# Side-chain edits in a minibinder against a GreA/GreB family elongation factor

An arginine on a loop stands out beside the hydrophobic side chains of this site on a GreA/GreB family elongation factor from Sediminispirochaeta. A 72-residue helical minibinder was edited against it, and each design was compared with the reference, the best design up to that point. All structures and binding effects were predicted computationally, and none was measured.

Target sequence: MTEKRIVLSRREYEKLWNIIEAMRSSNRLREPYLRHLYDELQAAVVLDEGVLPAGTVTLYAEVAYTNLSTGSRHQASIVFPADQNHDEKRYSIFTPLGAALIGESEHNRTICYAPAGDIPLRIDAITPPVH

Starting binder: QSEKDRKTFEDIIEMMPKKYRKAFREVFNNLGLEGLLEAFIFMDQLSSDDPEKDFKKFKRFVKSLYRRYRRR

Predicted complex (target, then binder):
């Protein structure tokens, strides 16, 4: 929370920033999770694809996490909107869960700003994407 | 169209299923980035298990969007 520098590849960052900044300038950054994503992107550490640290949540990686309010354990992948599929636990980056997980490090805590209230999460494990 | 708006359009298009791309291009050409962002936010909220039903809802939304912008 006090150290909230997510890590993104340059390609991921440039696309996400272009879109979220356009939402802000068009006064469409009204949902708390979108404002959170905007804030995270402003402070992001941007690296080239080949130097991303192991244990970083990237797009299409499988993420195991714990809901710290309930203790329940979950799996998800964060994807672009075209590939979202809730039955297969694939969620858009432009959702509360996607915004909370993207670019986070394994073992870190983050906050999911959901409509029903803030949900503290802990990232337990990350499996990099396969072909 | 500004260079920045065109780049944002291209980034959004790259994230879309192919069946949505024609509609997004038309929205951008006719209504600019403002209309494009409204359509994008609406589409992102379509998370049902039925992609064909989602696409029909999206097309209906785009028609209503054109009506709103024509009356401005």
């Amino acid at each position: 929370m006090t150290e909230k520098r997510i890590v993104l590849s340059r390609r991921e960052y440039e696309k996400l920033w272009n879109i979220i900044e356009a939402m802000r300038s068009s006064n469409r950054l009204r949902e708390p999770y979108l404002r959170h994503l905007y804030d995270e992107l402003q402070a992001a550490v941007v690296l080239d694809e080949g130097v991303l640290p192991a244990g970083t949540v990237t797009l299409y990686a499988e993420v195991a996490y714990t809901n710290l309010s309930t203790g329940s354990r979950h799996q998800a992948s964060i994807v672009f909107p075209a590939d979202q599929n809730h039955d297969e636990k694939r969620y858009s980056i432009f959702t509360p869960l996607g915004a909370a997980l993207i670019g986070e490090s394994e073992h870190n805590r983050t906050i999911c700003y959901a409509p029903a209230g803030d949900i503290p999460l802990r990232i337990d494990a990350i499996t990099p994407p396969v072909h | 169209q500004s260079e920045k708006d065109r780049k944002t359009f291209e980034d959004i298009i790259e994230m879309m299923p192919k069946k949505y791309r024609k509609a997004f291009r038309e929205v951008f050409n006719n209504l600019g980035l403002e209309g494009l962002l409204e359509a994008f936010i609406f589409m992102d909220q379509l998370s049902s298990d039925d992609p064909e039903k989602d696409f029909k809802k999206f097309k209906r939304f785009v028609k209503s969007l054109y009506r709103r912008y024509r009356r401005r």

## Design 1

Isoleucine in place of Glu38, in binder helix 3, gave a poorer predicted binder. The glutamate had lain against target Arg28 and formed a salt bridge with it. Isoleucine cannot pair with that charge, which may explain why no reliable binding arrangement emerged.

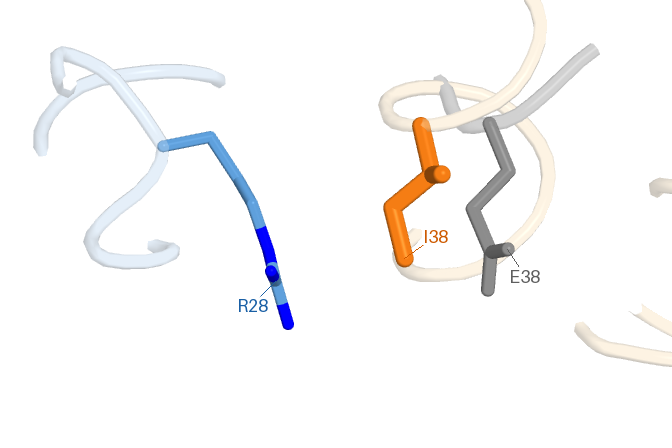
Isoleucine in place of Glu38 near target Arg28, with the old side chain gray, the new one orange and target residues blue. The close-ups each come from a single predicted structure, whose polar contacts are dashed; the text follows the consensus of the predictions, so the two can differ.

## Design 2

Glutamine in place of Lys7, in helix 1, left predicted affinity about the same. Both side chains only grazed target Asn18, suggesting that the charge here mattered little.

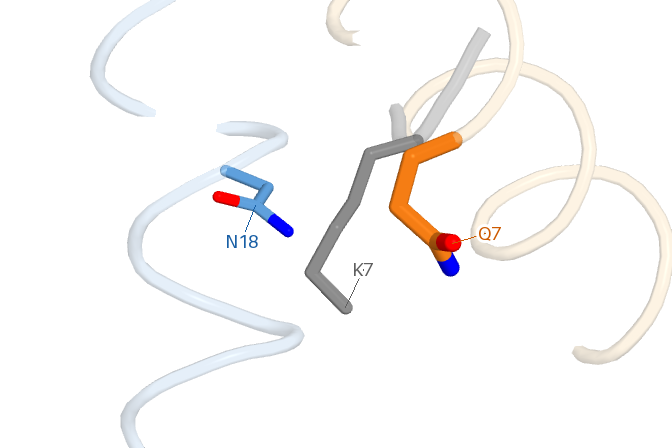
Glutamine in place of Lys7 near target Asn18.

## Design 3

Glycine in place of Met15, in helix 1, was predicted to destabilize the complex. Methionine had nestled against target Lys15, Ile19, Phe80 and Pro81, with a backbone hydrogen bond to Ala82. Glycine kept only a faint contact with Ala82, probably leaving this largely hydrophobic patch unfilled.

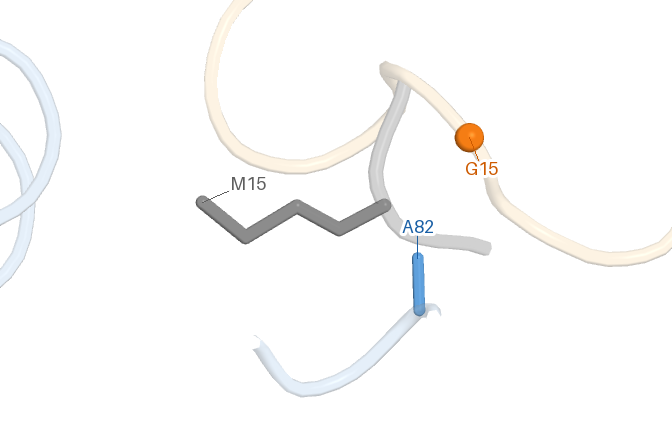
Glycine in place of Met15 near target Ala82, with the old binder overlaid on the new pose.

## Design 4

With valine in place of Thr8, in helix 1, predicted affinity was higher. Threonine had merely brushed target Asn18, Ile19 and Ala22, whereas valine packed against Asn18 and Ala22. Exchanging a hydroxyl for a methyl likely suited the nonpolar surface around Ala22. This design became the reference.

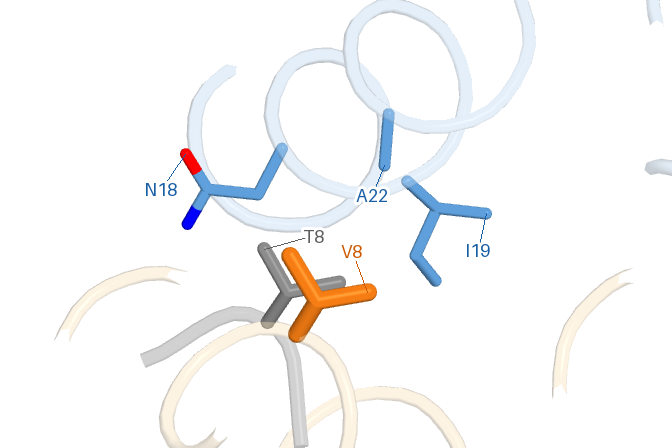
Valine in place of Thr8 near target Asn18, Ile19 and Ala22.

## Design 5

Alanine in place of Ile12, threonine in place of Leu37 and phenylalanine in place of Tyr69 together gave a much poorer predicted binder. Alanine nearly lost contact with target Ile19, while threonine still met target Ala22 and Met23. Position 69 stayed marginal to target Arg28. Reduced hydrophobic bulk was a plausible cause, though no edit was tested alone.

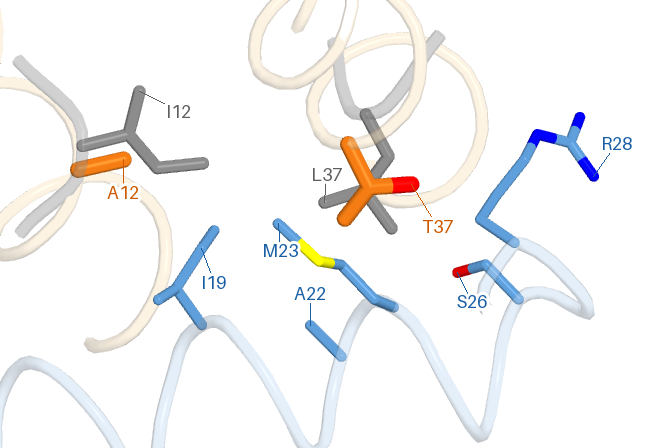
Alanine in place of Ile12 and threonine in place of Leu37 near target Ile19, Ala22 and Met23.

## Design 6

Aspartate in place of Pro17, in the loop after helix 1, lowered predicted affinity. The proline ring had rested on target Ala82, which aspartate scarcely reached. Both that fit and proline's backbone rigidity may have mattered.

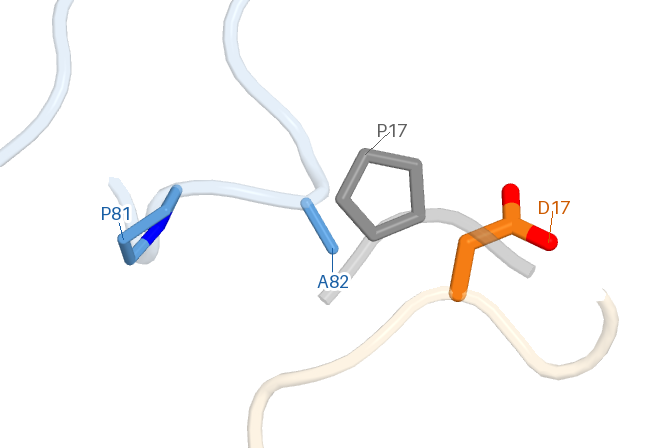
Aspartate in place of Pro17 near target Pro81 and Ala82.

## Design 7

Serine in place of Met16, phenylalanine in place of Ile41 and proline in place of Ser47 were jointly predicted to destabilize the complex. In helix 3, position 41 kept target Met23 but traded Arg28 for Ile19 and Phe94, while binder Phe40 lost its contact with target Met23. The ring may have crowded its neighbor, although the two peripheral loop edits could also have contributed.

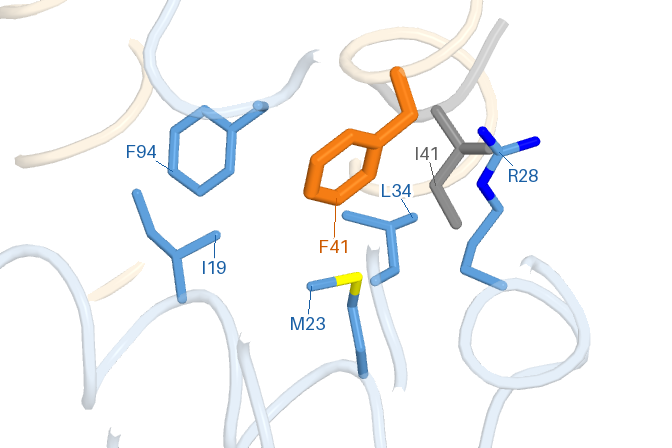
Phenylalanine in place of Ile41 near target Ile19, Met23, Arg28 and Phe94.

## Design 8

Asparagine in place of Asp11, valine in place of Met15 and lysine in place of Ser47 made little difference to predicted affinity. Asparagine preserved the hydrogen bond to target Asn18, and lysine found no stable partner. Valine lost target Lys15 and Ile19 but retained Phe80, Pro81 and the backbone bond to Ala82, suggesting that a smaller hydrophobic residue could serve here.

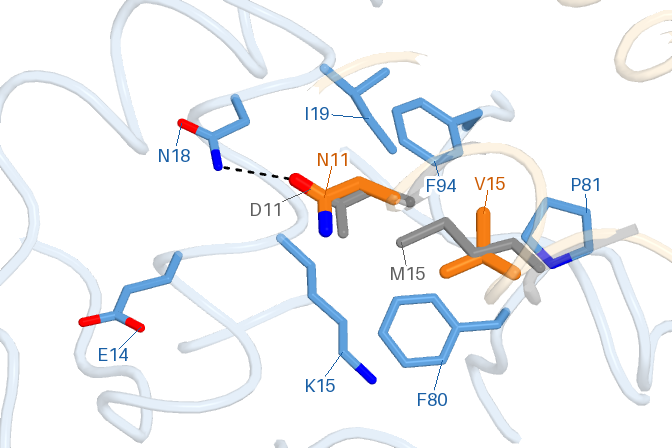
Asparagine in place of Asp11 and valine in place of Met15 near target Asn18, Ile19, Phe80 and Pro81.

## Design 9

Aspartate in place of Glu14, in helix 1, yielded a comparable predicted binder. The shorter acid kept the salt bridge to target Lys15, whose flexible side chain presumably accommodated either length.

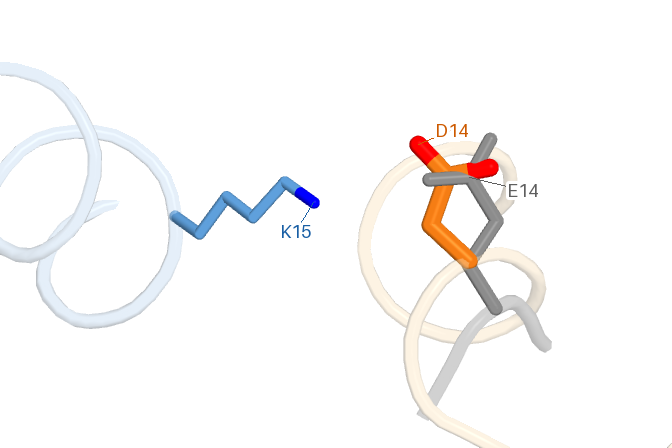
Aspartate in place of Glu14 near target Lys15.

## Design 10

With glutamate in place of Asp11, predicted affinity was essentially unchanged. Packing shifted from target Ile19 to Lys15 and Asn18, but the hydrogen bond to Asn18 persisted, as it had with asparagine.

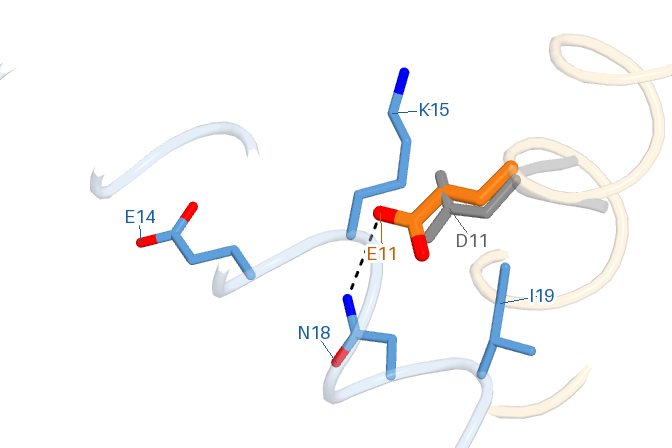
Glutamate in place of Asp11 near target Lys15, Asn18 and Ile19.

## Design 11

Phenylalanine in place of Pro17 produced a poorer predicted binder. It lay against target Ala82 as proline had, so the contacts did not explain the decline. Together with design 6, this suggested a role for proline in shaping the loop.

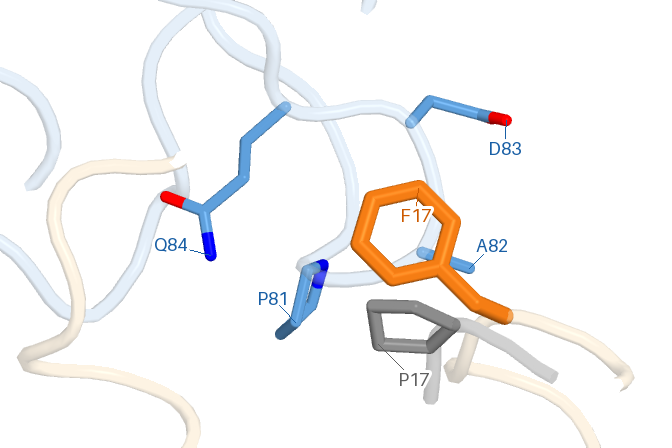
Phenylalanine in place of Pro17 near target Pro81, Ala82 and Gln84.

## Design 12

Serine in place of Leu33, tryptophan in place of Phe40 and phenylalanine in place of Gln45 lowered predicted affinity sharply. The complex could not be modelled with confidence. Of these helix 3 residues, only Phe40 had been well engaged, against target Met23 and Phe94. Tryptophan may have been too large there, but its effect was not isolated.

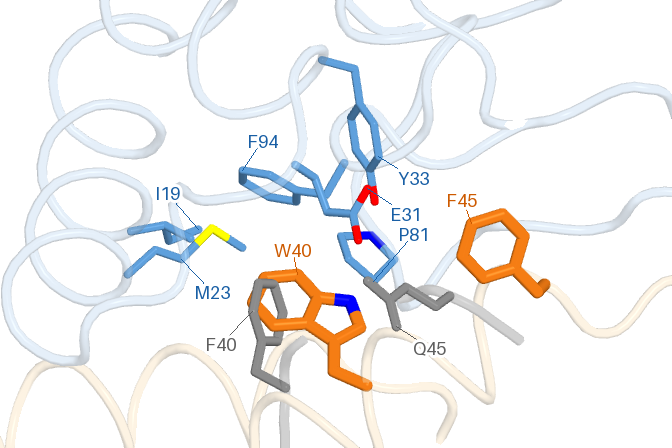
Tryptophan in place of Phe40 and phenylalanine in place of Gln45 near target Met23, Tyr33 and Phe94.

## Design 13

Asparagine in place of Asp44, in helix 3, was predicted to stabilize the complex greatly. In the reference, aspartate had packed against target Phe94. Asparagine kept that contact, added target Pro81 and hydrogen-bonded to target Ser92, as aspartate had in the starting model. A neutral amide of similar size probably cost less to bury beside these nonpolar rings than a carboxylate. This design became the reference.

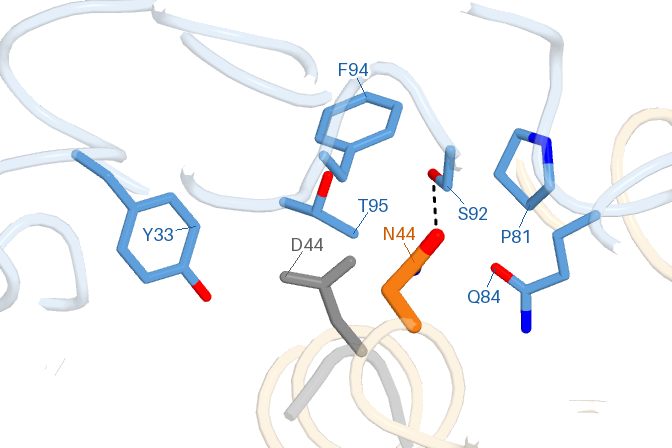
Asparagine in place of Asp44 near target Pro81, Ser92 and Phe94.

## Design 14

Glutamine in place of Glu14, tryptophan in place of Asn44 and tyrosine in place of Gln45 made a far poorer predicted binder. Glutamine exchanged salt bridges with target Arg11 and Lys15 for a hydrogen bond to Lys15. Tryptophan gave up target Ser92 and Pro81 and reached target Met23 and Leu34, apparently displacing binder Ile41 from both. Tyrosine's new hydrogen bond to target Tyr33 evidently did not compensate.

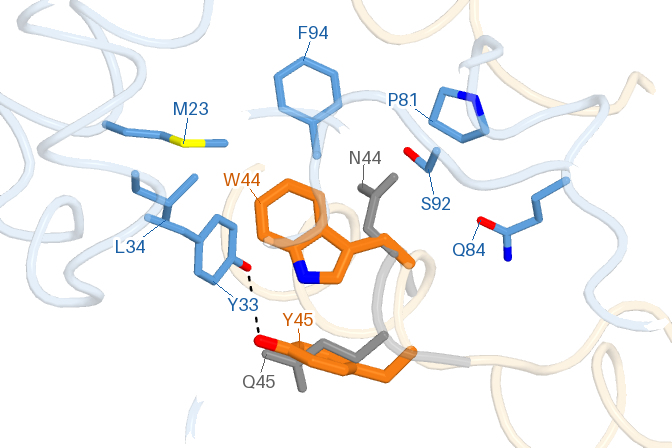
Tryptophan in place of Asn44 and tyrosine in place of Gln45 near target Met23, Tyr33, Leu34 and Ser92.

## Design 15

With phenylalanine in place of both Met15 and Leu46, and glutamate in place of Asp49, predicted affinity was much lower. Binder Phe15 kept methionine's contacts and added target Phe94. Position 46 remained peripheral, and Glu49 eased away from the like charge of target Asp87. These contacts offered no clear explanation, although the rigid ring at 15 might have fitted poorly.

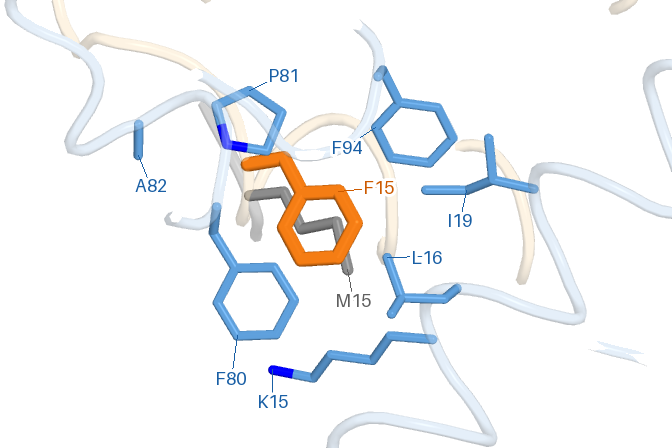
Phenylalanine in place of Met15 near target Ile19, Phe80, Pro81 and Phe94.

## Design 16

Lysine in place of Gln45 was predicted to leave the complex about as stable. Glutamine had skimmed target Tyr33, whereas lysine formed a salt bridge with target Glu31. Binder Glu14 meanwhile lost its bridge to target Arg11, possibly offsetting the gain.

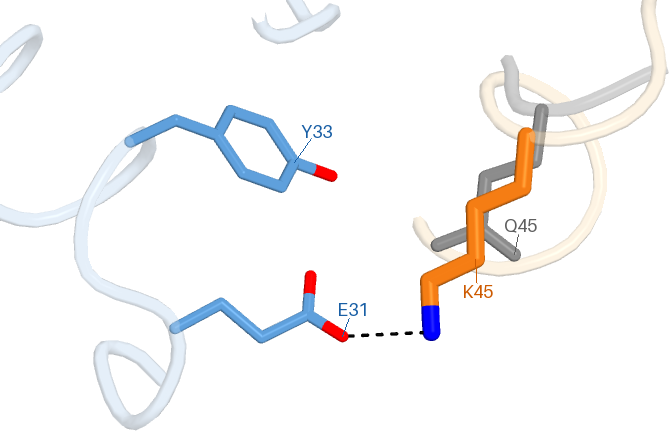
Lysine in place of Gln45 near target Glu31 and Tyr33.

## Design 17

Alanine in place of Met16, glycine in place of Ser47 and glutamate in place of Ser64 gave a better predicted binder. Position 16 still only brushed target Ala82, and position 64 stayed off the interface. Glycine turned a slight contact with target His86 into a backbone-to-backbone hydrogen bond, and the backbone of binder Leu46 bonded to target Gln84. Glycine's flexibility may have let this loop settle, but credit could not be assigned to one edit. All three were carried forward.

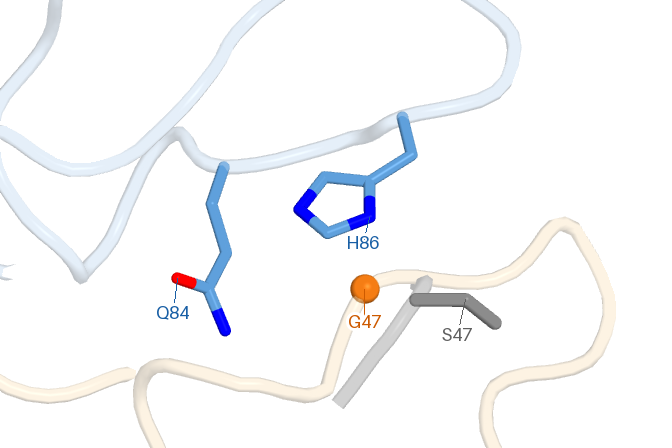
Glycine in place of Ser47 near target Gln84 and His86.

## Design 18

Isoleucine in place of Leu33 had no appreciable effect on predicted affinity. Leucine had grazed target Ala22 and Ser26, and isoleucine only Ser26, consistent with a position at the interface's edge.

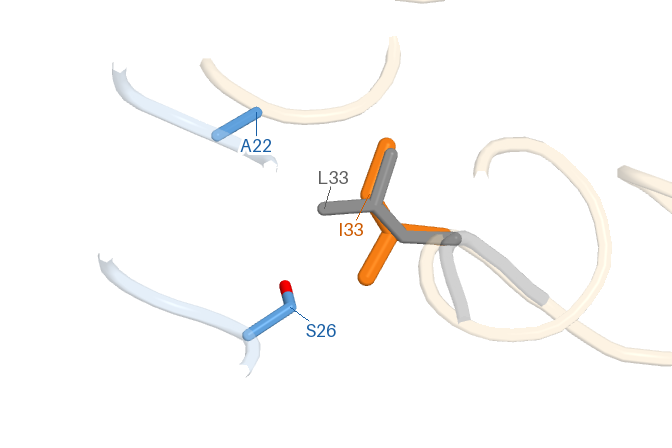
Isoleucine in place of Leu33 near target Ala22 and Ser26.

## The final design and what the target favored

Design 17 was the best overall and a far better predicted binder than the start, with a confidently modelled interface. It carried Val8, Ala16, Asn44, Gly47 and Glu64.

Final binder: QSEKDRKVFEDIIEMAPKKYRKAFREVFNNLGLEGLLEAFIFMNQLGSDDPEKDFKKFKRFVKELYRRYRRR

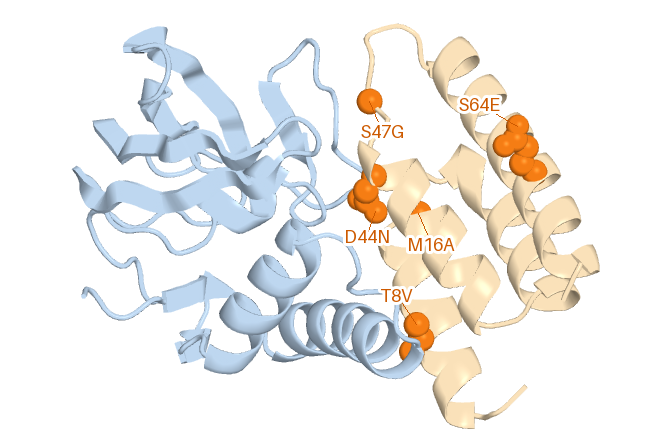
The final complex, with the target pale blue, the binder pale orange and side chains that differ from the start as orange spheres.

The predictions favored hydrophobic coverage of target Ile19, Ala22, Met23, Phe80, Pro81 and Phe94, supplied by binder Val8, Ile12, Met15, Leu37, Phe40 and Ile41. They favored a small neutral amide at binder position 44, bonded to target Ser92, and proline at 17. Around this core, they supported an acid at 38 for target Arg28, an acid of either length at 14 for target Lys15, and a hydrogen-bonding side chain at 11 for target Asn18. Less certainly, they favored glycine at 47 for backbone pairing with target His86.

Edits to avoid, on these predictions, included removing the side chain at 15, replacing Pro17 and losing the charge at 38. Designs with smaller residues at 12 and 37, or bulkier aromatics at 15, 40, 41 or 44, also fared worse, though always alongside other edits.